Fitting a minibinder to a CopG domain protein

How can a small protein cover exposed hydrocarbon and aromatic rings while also accommodating the charges around them? This site posed that problem, with leucine, valine and tryptophan lying among acidic and basic side chains. The target was a ribbon-helix-helix CopG domain-containing protein from the TACK group of archaea.

Target sequence: MILVIRGVDNKKLREFKAEAKRRGLSLSQALEEAIELWLKKVEADENNAAYEREKNRLKEYYGKYAVFAYGKLLGVYETLEDVTETLKKLSQRPRHSIVVRIGIDDAARAEMEWWGGSLSKSKL

The starting binder had 64 residues and met the target with three strands, their loops and a helix.

Starting sequence: LPDLDLRVRRLGDLYRVVIRDKETRRFYVITVMDWGDESDEAIMRYIEEAAREKADRERAKAAQ

This is the structural model for those sequences.
């Protein structure tokens, strides 16, 4: 496809073209990468906004898995296998999704997992 | 990702990624789907991008 764009900042365009050349990319390849990154960011922003809207209401489903894609809550599921099945059934692969274990995926749990937080580990 | 350390564990078709943010000293966790049609290098790049997005978002929340 031929695309003509006007009103792009000349300095930004020159820098973009120069970087594409240094990486051995055609201008179209570099543009496709930039478009994908931007679209991923848009989807991530929408999914995180949906998470922020829903997170307090989801507390009653402690220990279950919430899945976000397409800027919305897809559902709450009992197991990671259910999560996987739900994601695989989507007609179009999302560029971004959120899978969170309600009430469990937090900073304290992440830190515990980082240090190998098992009762059978070095502190015991 | 010089400011983040990642530990990745595979759970079936999902990756659980624990993130240590060395600048803020915080920890985060994300889960990423393996769609099964990409190279290991492409999957790792996607995981690193997701970790960066999570860390940036959490840093922004902490600054409020």

All structures here were computed, and all binding outcomes were predicted from them rather than measured. Each design was made from the best so far, called the reference, and compared with it. Changed residues belong to the binder, and the residues they touch belong to the target.

1. R16->V + R20->Y changed the second strand, where R16 formed salt bridges with D105 and E113 and R20 rested on W114. The predicted binding outlook was strongly negative. No reliable complex emerged. Losing the charge pairs was a plausible cause, though the two changes could not be separated here.

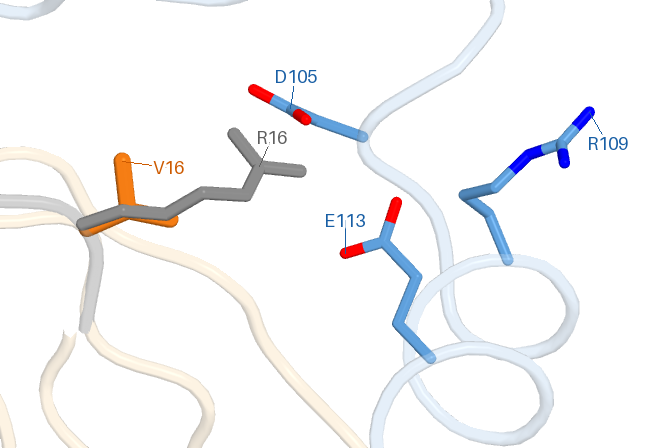
R16->V near target D105, R109 and E113, with the old side chain gray, the new one orange and target residues blue. Only one of the repeated predictions is pictured each time, with dashes for its possible hydrogen bonds; the description keeps to bonds found in a majority of the models.

2. R7->Y + R57->P replaced a first-strand arginine that lay against W114 and hydrogen-bonded to its backbone, and a helix arginine that engaged D45 and N48. Placed in the reference, the pair shifted predicted binding unfavorably. The binder moved, Y7 settled against W115 and L119 through K121, and P57 made no lasting contact. Proline may also have strained the helix.

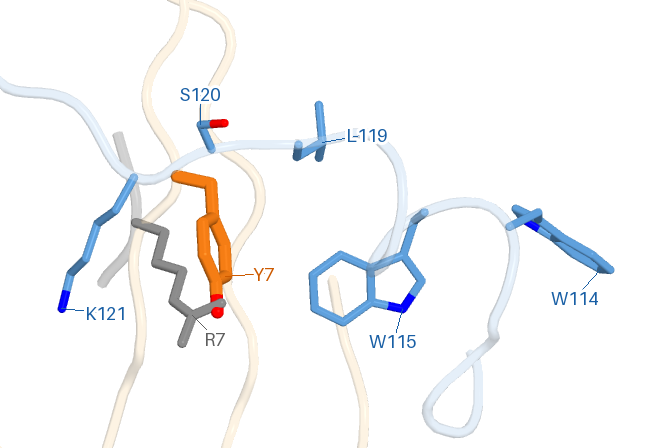
R7->Y with target W114, W115, L119, S120 and K121.

3. D13->Q + E53->R altered a loop aspartate that touched T84 and paired with K88, and a helix glutamate lying against A44, near D45. For predicted binding, this was severely detrimental. The binder had no dependable placement, leaving it unclear which change mattered.

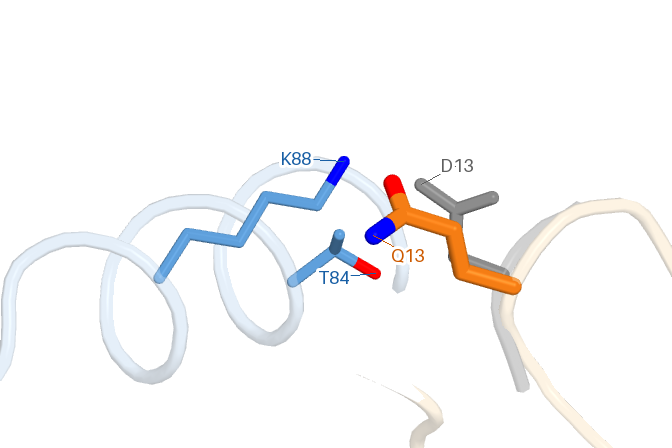
D13->Q laid onto the earlier design's pose, beside target T84 and K88.

4. E53->M changed that glutamate beside A44 and D45 on its own. The computed outlook was neutral, and the starting design remained the reference. M53 touched K40 and A44. Removing the negative charge near D45 apparently offered little benefit.

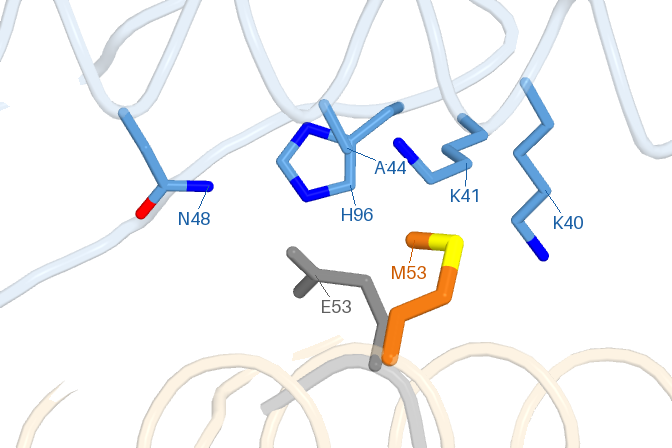
E53->M with target K40, K41, A44, N48 and H96.

5. F27->Y added a hydroxyl to a third-strand ring nestled among A110, E111, W114 and W115. It left predicted binding about where it was. Y27 hydrogen-bonded to the M112 backbone, but the binder shifted, and its R7 lost W114 while its R9 lost E113. Gains and losses probably canceled.

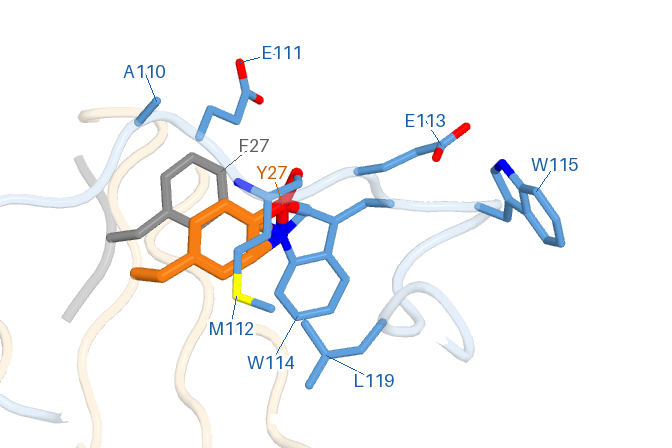
F27->Y beside target A110 through W115, and L119.

6. R16->T replaced only the arginine bridging D105 and E113. For modeled binding, it was highly detrimental, and no credible complex formed. This isolated position 16. A short, neutral side chain presumably could neither reach nor balance those carboxylates, which could also explain design 1.

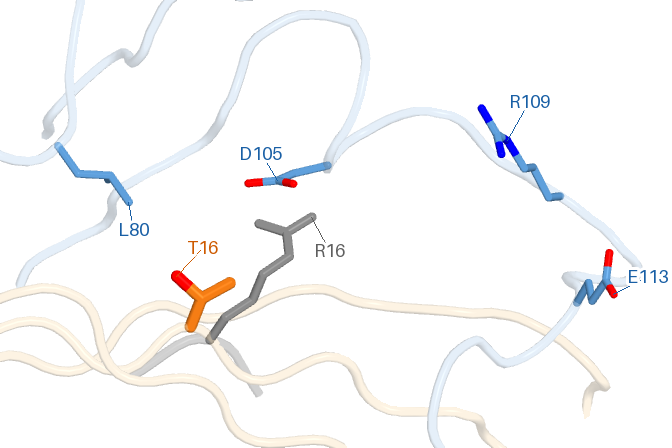
R16->T with target L80, D105, R109 and E113.

7. R16->N + M33->W changed the same bridging arginine and a third-strand methionine lying across T84, L87 and K88. The predicted outlook was very poor, with no trustworthy binding arrangement. Asparagine, like valine and threonine, lacked arginine's reach and charge, so little could be learned about W33.

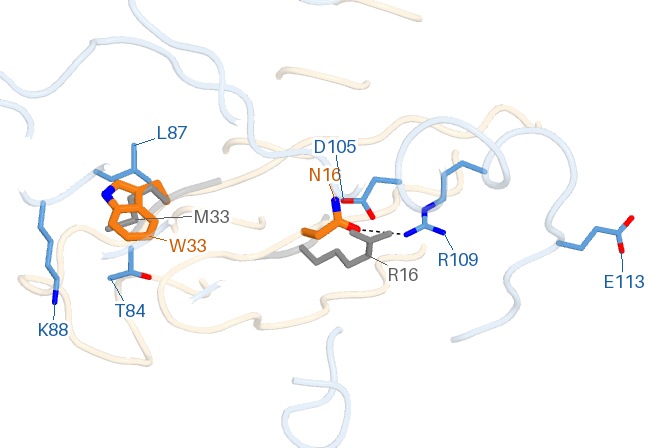
R16->N + M33->W with target T84, L87, K88, D105, R109 and E113.

8. D5->E + Y46->R lengthened a first-strand acid touching W114 and replaced a helix tyrosine hydrogen-bonded to the R95 backbone. The pair shifted predicted binding favorably and was carried into a new reference. E5 still touched W114, while R46 had no stable partner. The binder's E53 no longer sat close to D45, but its E38 lost a salt bridge with R93. These contacts did not clearly explain the gain.

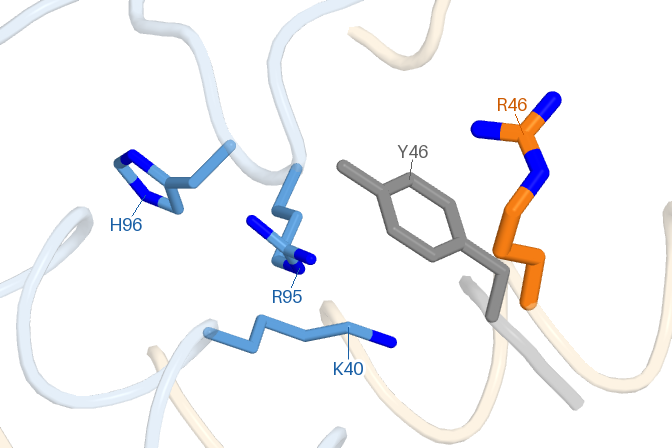
Y46->R with target K40, R95 and H96.

9. R20->Y + A50->R changed an arginine now resting on W114 and W115, and a helix alanine with no steady contact. For predicted binding, this was beneficial, and both changes joined the reference. Y20 lay against W114, while R50 reached H96 and hydrogen-bonded to the S97 backbone. Either the aromatic pairing or the longer reach could have helped. Y20's presence here further implicated R16->V in design 1.

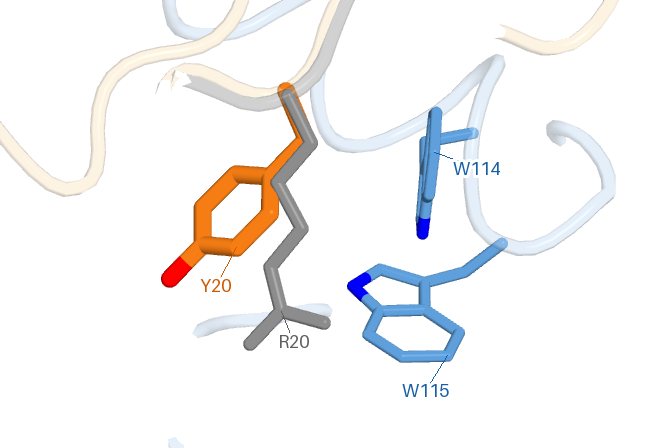
R20->Y beside target W114 and W115.

10. R7->F + R57->K replaced the arginine hydrogen-bonded to W114's backbone and the one paired with D45. The computed binding outlook was sharply negative. F7 touched W114 and K121 without that hydrogen bond, and K57 only grazed N48. Lysine kept the charge but not the salt bridge, suggesting that arginine's length and shape mattered, although neither change was tested alone.

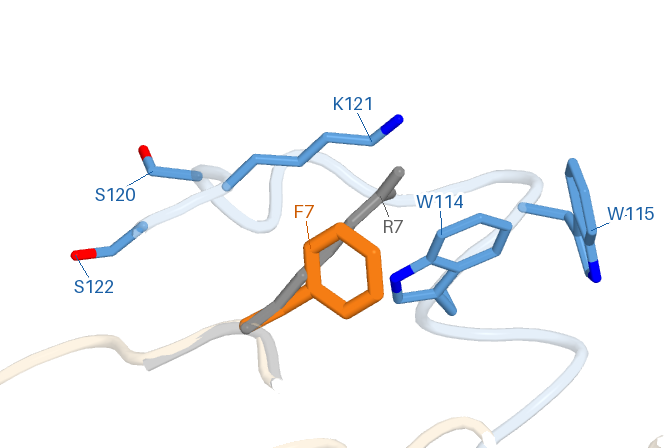
R7->F with target W114, W115, S120, K121 and S122.

11. Y28->L + W35->Y changed a third-strand tyrosine that brushed A110 and a loop tryptophan spanning L87, R93 and P94. Together they moved predicted binding far in the unfavorable direction. Y35 retained only R93, and L28 had no persistent contact. The binder shifted, with its Y20 and F27 leaving W114. The smaller ring may have anchored the loop poorly, or L28 may have unsettled the sheet.

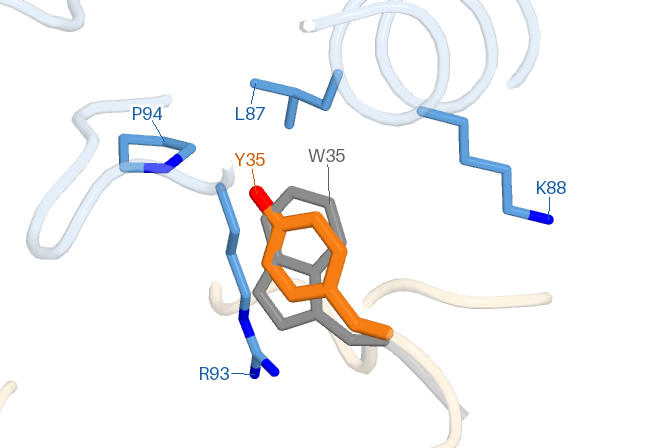
W35->Y with target L87, K88, R93 and P94.

12. M33->F put a ring in place of the methionine on T84, L87 and K88. For predicted binding it was roughly neutral, and it was not kept. F33 covered the same residues, so either nonpolar side chain seemed adequate. Nearby contacts were traded, with the binder's D13 giving up its K88 salt bridge and hydrogen-bonding to T84.

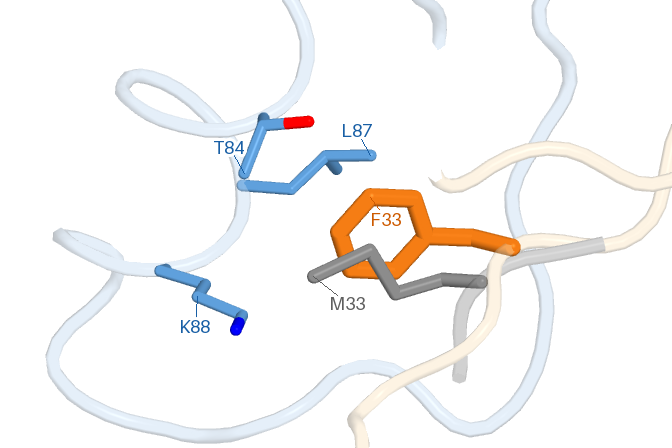
M33->F beside target T84, L87 and K88.

13. L11->W + R50->K enlarged a first-strand leucine touching L80 and replaced the arginine at H96 and S97. The predicted outlook was negative. W11 found no partner beyond L80, while K50 kept the S97 hydrogen bond but lost H96. Unhelpful bulk or the loss of arginine's flat tip could have been responsible.

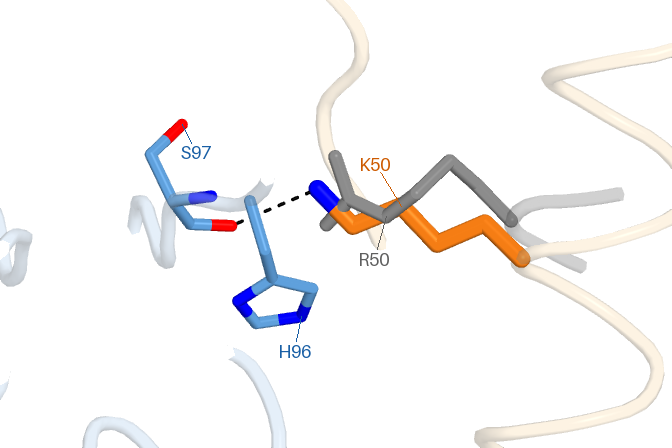
R50->K with target H96 and S97.

14. E5->M + D13->Y removed the acids touching W114 and the T84/K88 pair, respectively. In the reference, they shifted modeled binding unfavorably. M5 still met W114, and Y13 touched T84 and K88, hydrogen-bonding to the lysine. Losing the K88 charge pair may have contributed, though design 12 had lost that bridge without evident cost.

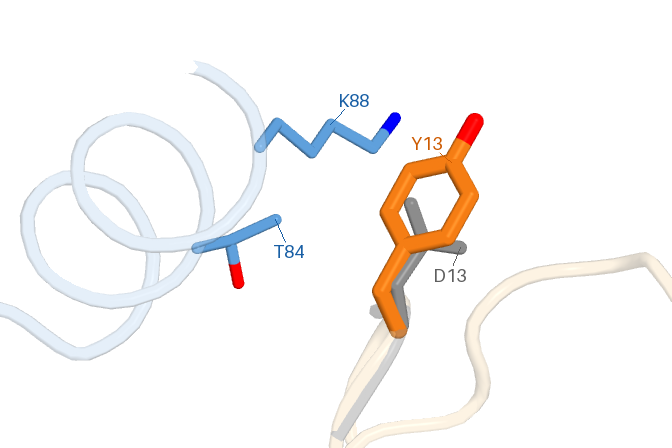
D13->Y beside target T84 and K88.

15. T31->W enlarged a third-strand threonine that touched only V99. For predicted binding, it was beneficial, and this design became the reference. W31 kept V99, reached Y65 and L80, and hydrogen-bonded to D105. The indole likely filled unused nonpolar space while offering its NH to the acid. As the sole change, it earned the credit.

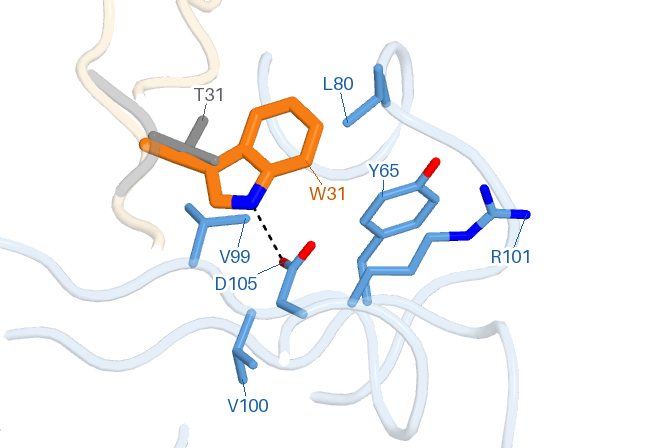
T31->W with target Y65, L80, V99, V100, R101 and D105.

16. E5->I + L6->V changed a glutamate resting on W114 and the adjacent leucine, which skimmed it. The predicted outlook was neutral, and the reference stood. Both new residues met W114 much as before, suggesting that position 5 did not strictly need a charge.

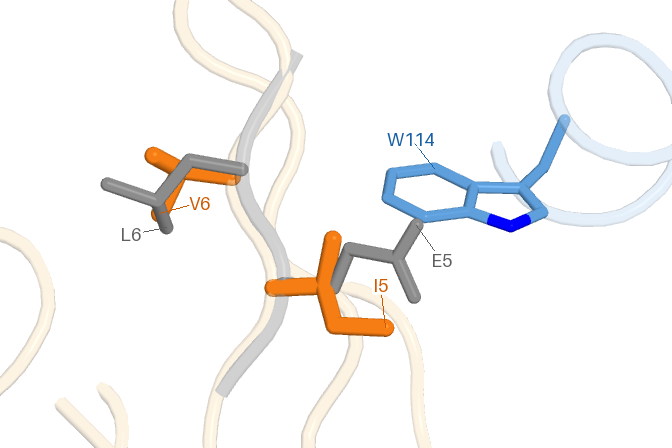
E5->I + L6->V beside target W114.

Design 15 was the best overall, carrying D5->E + R20->Y + T31->W + Y46->R + A50->R. Its predicted binding was far better than the starting design's, and its interface was modeled with confidence.

Final sequence: LPDLELRVRRLGDLYRVVIYDKETRRFYVIWVMDWGDESDEAIMRRIEERAREKADRERAKAAQ

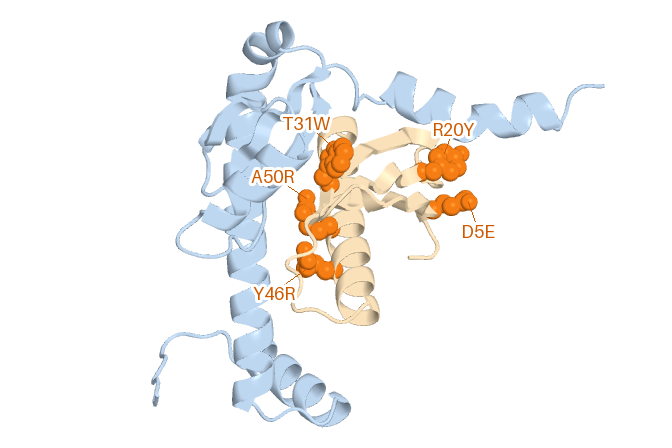
The final complex, with the target pale blue, the binder pale orange and side chains differing from the start as orange spheres.

What did this target want? The predictions most clearly favored arginine at binder position 16, between target D105 and E113, and tryptophan at 31, against target Y65, L80 and V99. Methionine or phenylalanine served at 33. Around target W114, the favored design placed the binder's R7 and the rings of Y20 and F27, while position 5 tolerated variety.

With less certainty, because those changes came in pairs, the predictions favored keeping the binder's D13 by target K88, W35 across target L87, R93 and P94, R50 at target H96 and S97, and R57 by target D45. They argued against short neutral residues at 16, and cautioned against aromatics at 7, proline in the helix, and treating lysine as interchangeable with arginine.